A binder for this site has to cover a mostly helical surface where greasy side chains, several of them flexible methionines, lie among polar and charged ones that are costly to strip of water. The target is a bacterial SCP2 sterol-binding domain-containing protein, and the binder is a nanobody, numbered sequentially along its chain. All structures and binding changes here are computed, with none measured at the bench.

Target: MRRSTTPMATQYHCTIADETIAVQLGKHEKPSITISMNESDYLDMINGKLNGQMAFMTGKLKIAGDMGLALKLQSLFKSRVGGTPATTVQQVIDGMAENFNKDASKGLNAIYQFDLA

Starting nanobody: QVQLVESGGGLVQAGGSLRLSCAASGRSFRILAAGWFRQAPGKEREFVAVVNWSDGPTDYAHSVKGRFTISRDNAKNTVYLQMNSLKPEDTAVYYCAVLVIYPGGRMALYWGQGTQVTVSS

At the outset, the nanobody's CDR1, CDR2 and framework Phe47 meet target residues between Asn51 and Thr58, while CDR3 spans part of that stretch and reaches the helix bearing target Leu71. Each design is compared with the parent, the best design up to that point.

A34P+L99W+L109K comes with a large predicted loss of affinity. In the parent, Leu99 lies against target Gln53, Phe56 and Met57, Leu109 rests on Met57, and Ala34 grazes it. The variant has no reliable pose. A backbone constraint, a bulky ring and a charge arrive together, so none can be singled out.

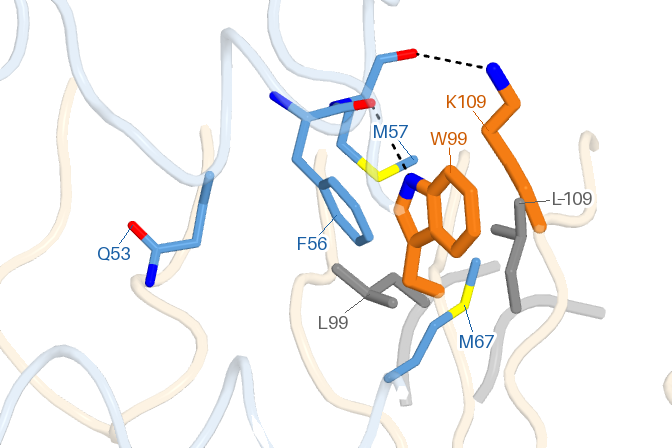
L99W and L109K near target Gln53, Phe56, Met57 and Met67, with old side chains gray, new ones orange and target residues blue. The close-ups each come from a single predicted structure, whose polar contacts are dashed; the text follows the consensus of the predictions, so the two can differ.

N52W against the parent: a wide predicted advantage to the parent. Asn52 in CDR2 hydrogen-bonds to target Asn51 and touches Met54. Tryptophan yields no trustworthy pose, perhaps because the indole needs more room than the small amide occupies.

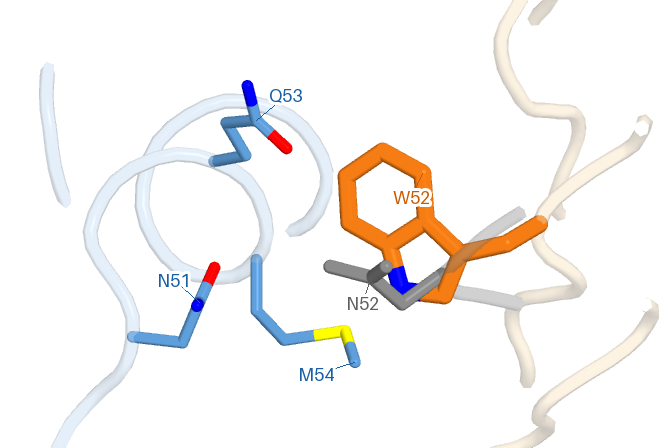
N52W beside target Asn51, Gln53 and Met54.

What L99R+I101L+M107F does to predicted binding is reduce it sharply. The parent's Met107 leans on target Leu71, which Ile101 only brushes, and the variant cannot be placed with confidence. Arginine's charge at the greasy Leu99 site is a plausible cause, though three CDR3 swaps are mixed here.

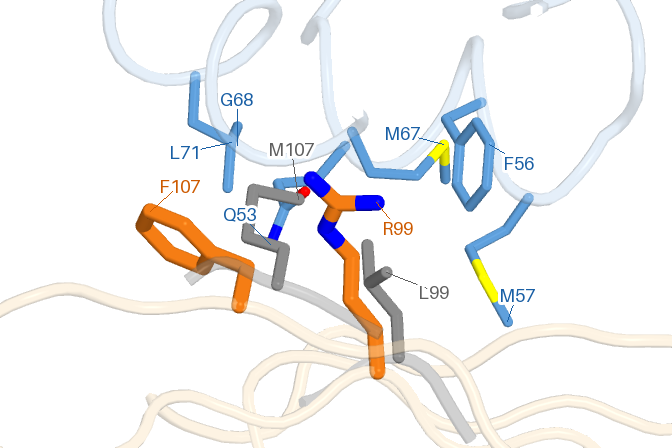
L99R and M107F with target Phe56, Met57, Met67 and Leu71.

The P57T+P103A+G105Y variant is predicted to bind more tightly than the parent. Gly105 in CDR3 hardly reaches target Gly68, whereas Tyr105 covers Gly68, Leu71 and Lys72. Thr57, like the proline, only grazes target Met54, and position 103 makes no lasting contact. The ring is the likeliest source of the gain, though it is not tested alone. Asn52 loses its hydrogen bond, which thus appears dispensable. All three swaps carry forward.

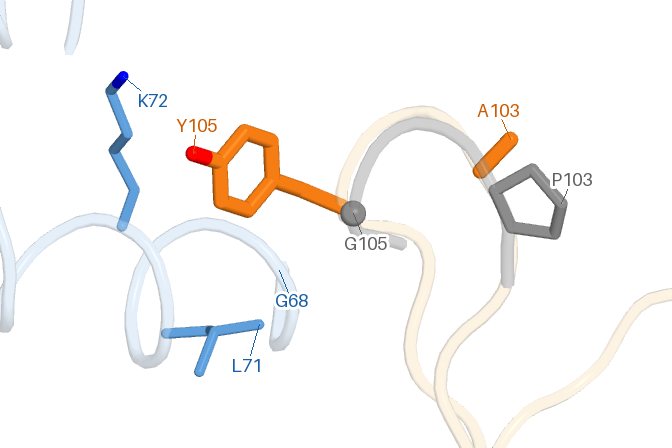
G105Y and P103A, shown with target Gly68, Leu71 and Lys72.

The computed binding of L32M+G35A+L99M is far weaker than that of this new parent. Met32 keeps target Gln53, Met99 keeps Gln53 and Phe56, and Ala35 presses on Met57, which glycine only skims. Tyr105 lets go of target Lys72. Such modest contact changes do not explain so large a drop.

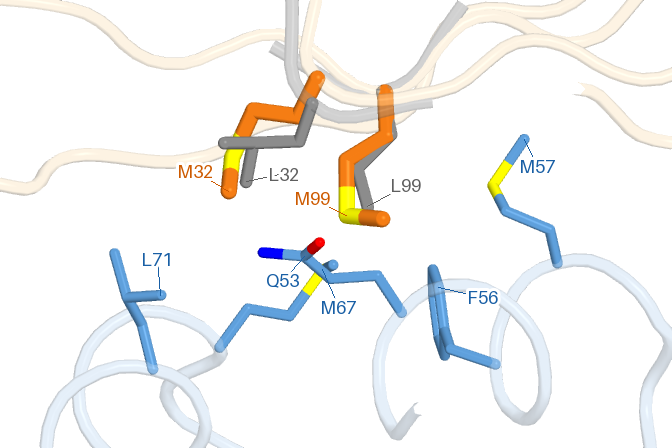
L99M and L32M near target Gln53, Phe56 and Met57.

For N52F, the predicted outcome is a large loss of affinity. The ring settles on target Asn51 instead of Met54. Framework Phe37 and Phe47 pick up contacts, but Leu32, Ala33 and Tyr105 lose theirs with target Gln53, Met57 and Lys72, respectively. Together with the tryptophan result, this suggests that an aromatic at 52 disturbs how the nanobody sits.

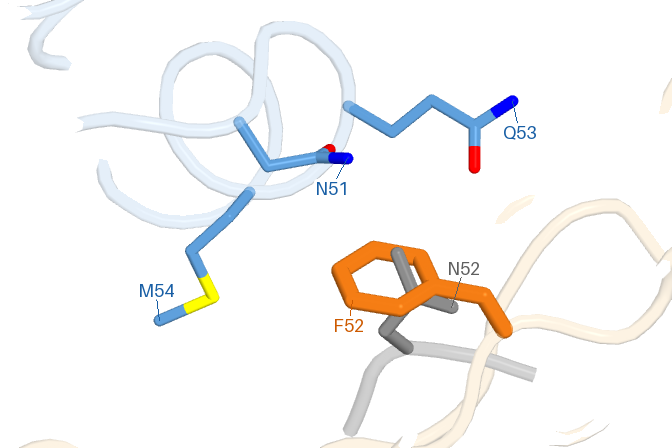
N52F beside target Asn51, Gln53 and Met54.

R30S against the parent is a predicted tie. Neither side chain at this CDR1 position holds a contact with the target, so the charge seems to matter little. The parent keeps Arg30.

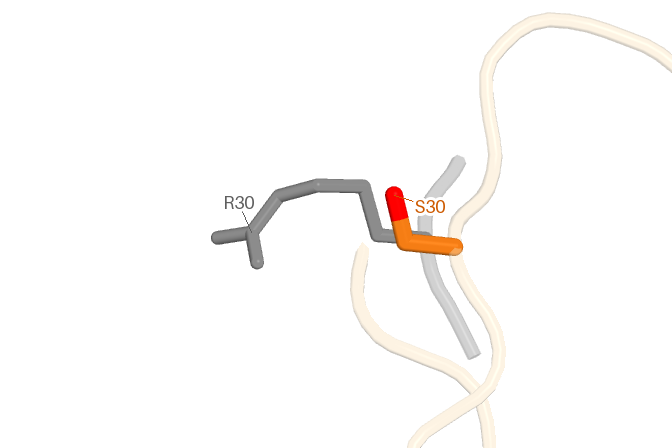
R30S, with no target residue close enough to draw.

M107H reduces predicted binding. Met107 fits against target Met67, Gly68 and Leu71. Histidine loses Gly68, and nearby Tyr105 comes away from Leu71 and Lys72. A stiff, polar ring probably follows this nonpolar surface less well than a flexible thioether chain.

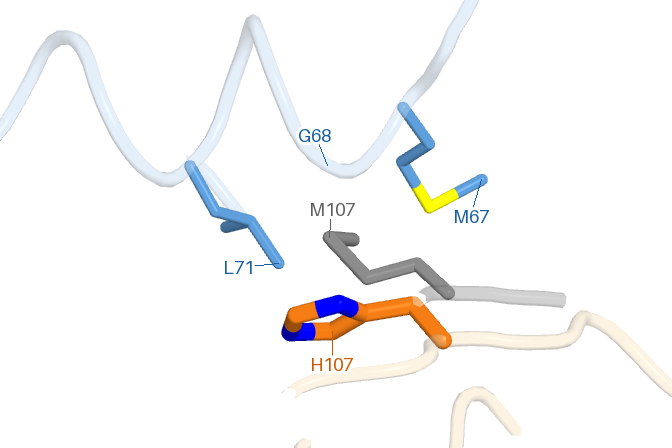
M107H against target Met67, Gly68 and Leu71.

The L99V variant is expected to bind much less tightly than the parent. Valine keeps target Phe56 and touches Met57 but gives up Gln53. Phe37 gains target Met57, while Ala33 loses it and Tyr105 loses Lys72. Greasiness alone appears insufficient, and leucine's extra reach may be what counts.

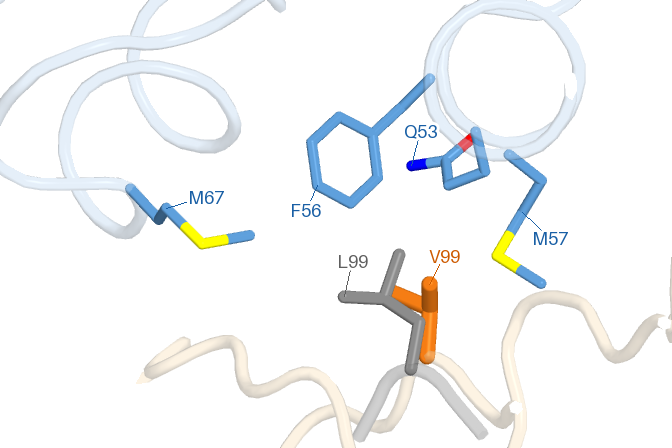
L99V with target Gln53, Phe56, Met57 and Met67.

The modelled affinity of L99T is far below that of the parent. Threonine holds only target Phe56. Ala33 shifts from target Met57 to Gln53, Phe37 meets Met57, and Tyr105 leaves both Leu71 and Lys72. Threonine shares valine's short, branched shape, so the two results point to fit more than to the hydroxyl.

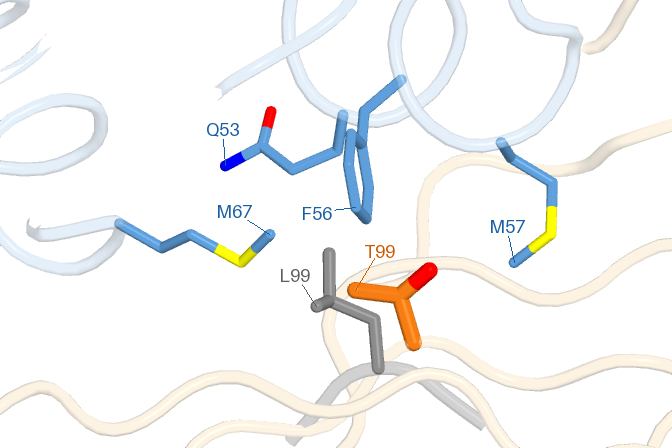
L99T with target Gln53, Phe56, Met57 and Met67.

M107D brings a predicted loss of affinity. Of methionine's three target partners, aspartate retains only Met67, and Tyr105 again loses Lys72. As with histidine, a shorter polar side chain seems a poor match for this patch.

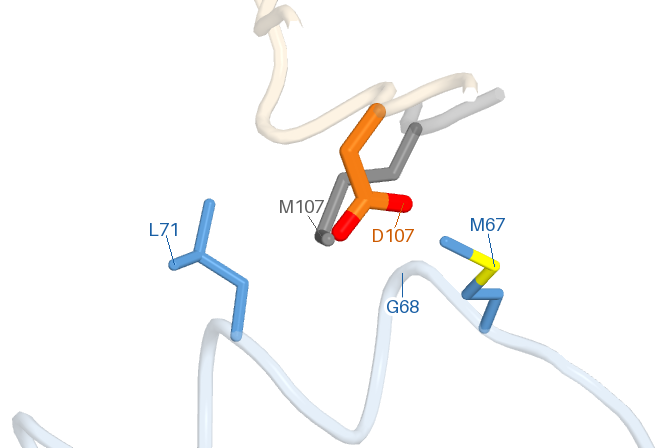
M107D against target Met67, Gly68 and Leu71.

A34L+G35H+L109N against the parent: the prediction heavily favors the parent. Ala34 and Gly35 sit at the fringe of target Met57, and Leu109 covers Phe56 and Met57. No dependable pose emerges. Crowding in CDR1 or the loss of a greasy contact in CDR3 could each be responsible.

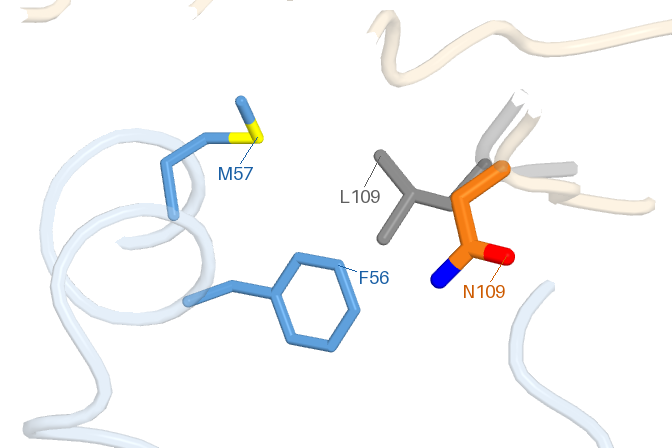
L109N near target Phe56 and Met57, with the variant laid onto the parent's pose.

What G35Y does to predicted binding is cut it severely. Glycine only just meets target Met57, and tyrosine leaves the complex without a credible pose. There is probably little spare room here: alanine already presses on Met57, and every design that enlarges this residue fares badly, although only this one isolates the position.

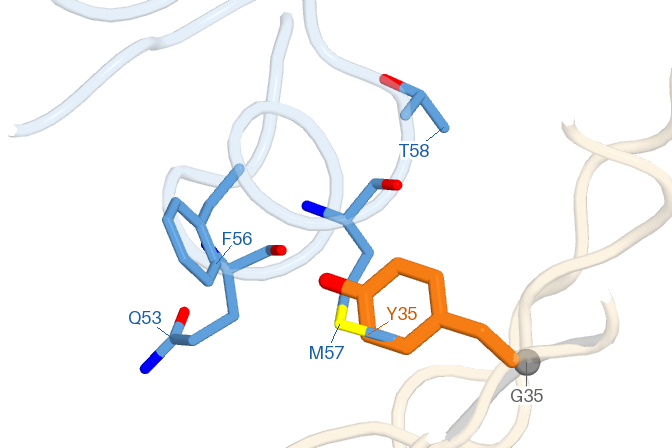
G35Y laid onto the parent's pose, near target Gln53, Phe56, Met57 and Thr58.

The D59N+L99G+L109F variant is predicted to bind far less tightly than the parent. Asp59 in CDR2 is marginal to target Met54 and Thr58, while the two leucines share Phe56. The pose becomes uncertain. Removing the side chain at 99 could be enough, given valine and threonine, but the swaps are not separated.

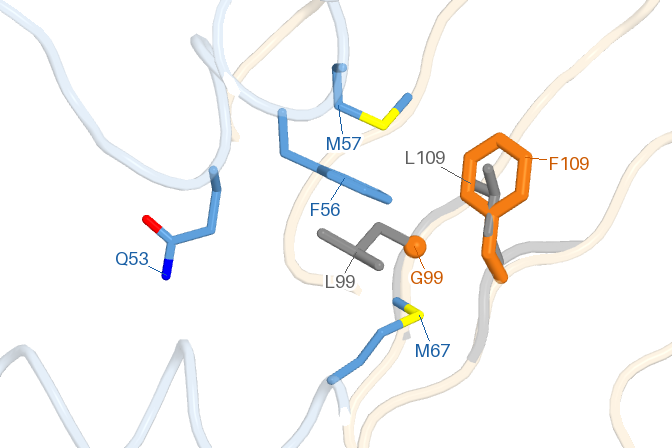
L109F and L99G laid onto the parent's pose, with target Gln53, Phe56, Met57 and Met67.

A33V is predicted to bind better than the parent. Alanine in CDR1 touches only target Met57, while valine reaches Gln53, Met54 and Met57, and Phe37 also gains Met57. Two added methyl groups appear to fill space along the helix, outweighing the contacts that Leu32, Val50 and Tyr105 give up with target Gln53, Met57 and Lys72. Val33 joins the parent.

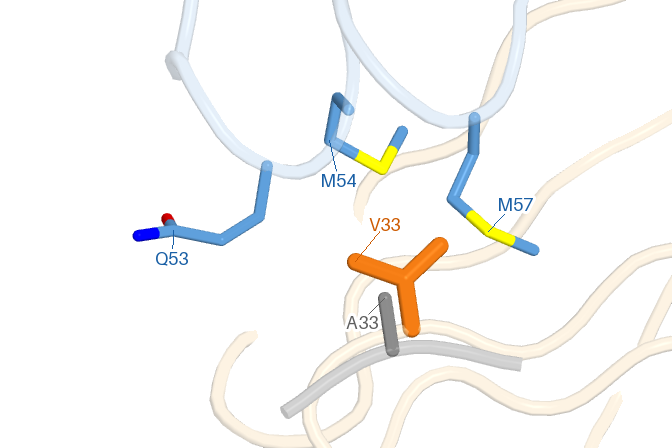
A33V against target Gln53, Met54 and Met57.

For L99F, the prediction is a loss of affinity. The ring keeps leucine's hold on target Gln53, Phe56 and Met57 and adds Leu71. However, Tyr105 loses target Leu71, Met107 loses Met67, and Val50 trades Thr58 for Met57. The larger residue seems to win its extra contact by displacing its neighbors.

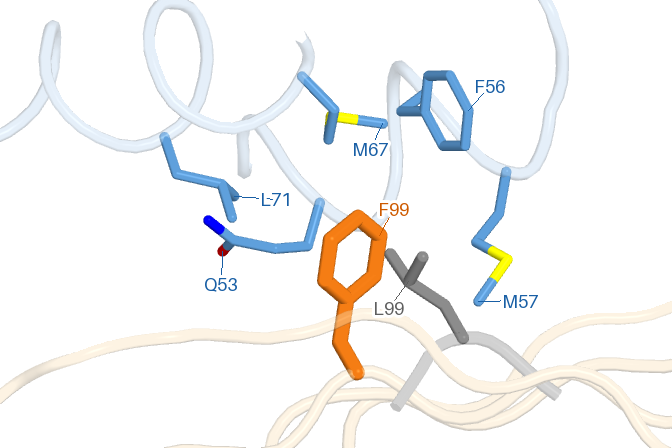
L99F among target Gln53, Phe56, Met57, Met67 and Leu71.

A103T against the parent comes out level in predicted binding. This CDR3 position has no persistent target contact with either residue, which fits the lack of effect. Ala103 stays.

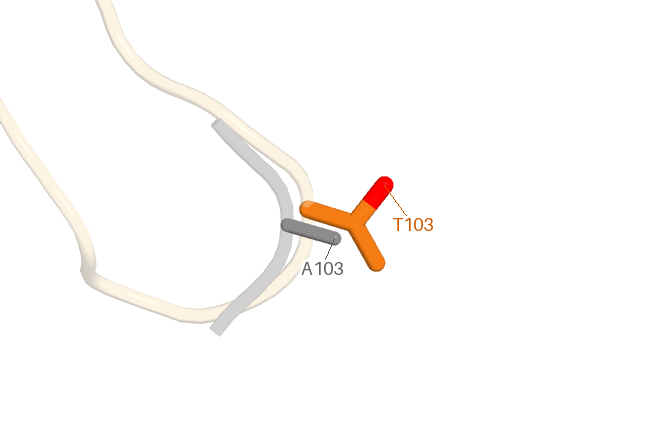
A103T, with no target residue within drawing range.

I101R improves predicted binding. Isoleucine only brushes target Leu71, whereas arginine lies against it, and Tyr105 regains Lys72. No salt bridge appears, so the benefit may come from arginine's long hydrocarbon stem, with the charged tip presumably left in water. Arg101 is carried forward.

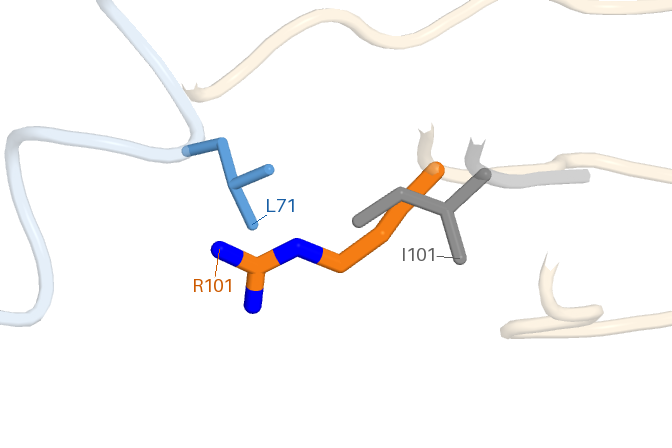
I101R beside target Leu71.

The Y105H variant is expected to bind less tightly than the parent. Histidine keeps target Lys72 but loses Leu71. The smaller, more polar ring apparently cannot span both, which supports a role for tyrosine in the earlier triple swap.

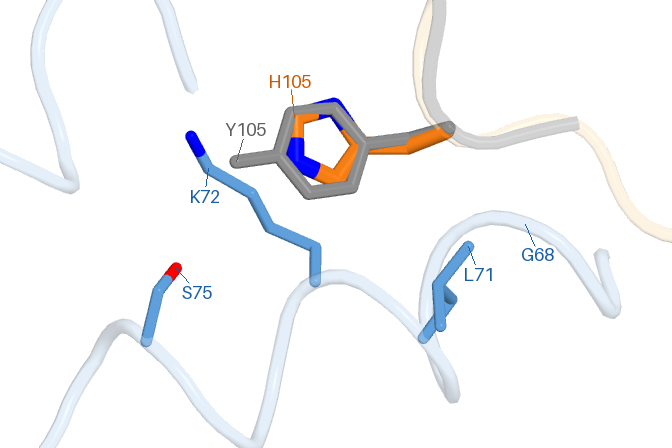
Y105H near target Gly68, Leu71, Lys72 and Ser75.

The best design overall is A33V+P57T+I101R+P103A+G105Y. It is predicted to bind far better than the starting nanobody, and its interface is modelled with confidence.

Final nanobody: QVQLVESGGGLVQAGGSLRLSCAASGRSFRILVAGWFRQAPGKEREFVAVVNWSDGTTDYAHSVKGRFTISRDNAKNTVYLQMNSLKPEDTAVYYCAVLVRYAGYRMALYWGQGTQVTVSS

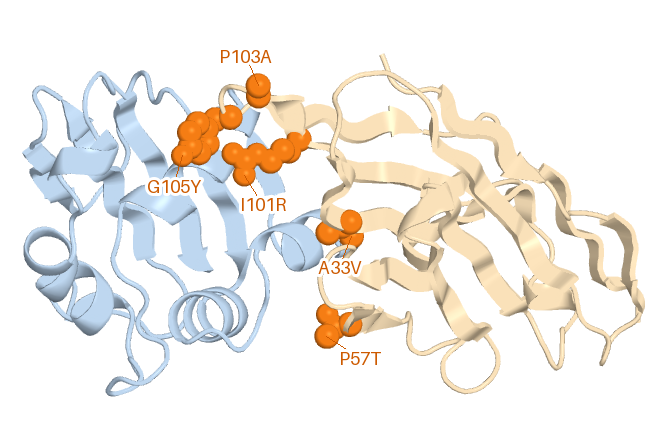
The final complex, with the target pale blue, the binder pale orange and side chains that differ from the start as orange spheres.

The predictions favor closely fitted, mostly nonpolar cover over two target patches. On the first, from Gln53 to Thr58, they favor valine at nanobody position 33 and leucine at 99, supported by Leu32, Phe37, Phe47, Val50, Asn52 and Leu109. Position 99 looks especially particular, since both shorter branched residues and a larger ring lower predicted binding. On the second patch, around target Met67, Leu71 and Lys72, they favor a broad tyrosine ring at nanobody position 105, a flexible methionine at 107 and arginine's long reach at 101.

The changes to avoid, by these predictions, are aromatics at nanobody position 52, bulk at 35, short polar or acidic residues at 107 and a smaller ring at 105. Leu109 is changed only alongside other swaps, so its needs remain open. Positions 30 and 103 make no steady contact, and the single swaps tried there leave predicted binding about the same.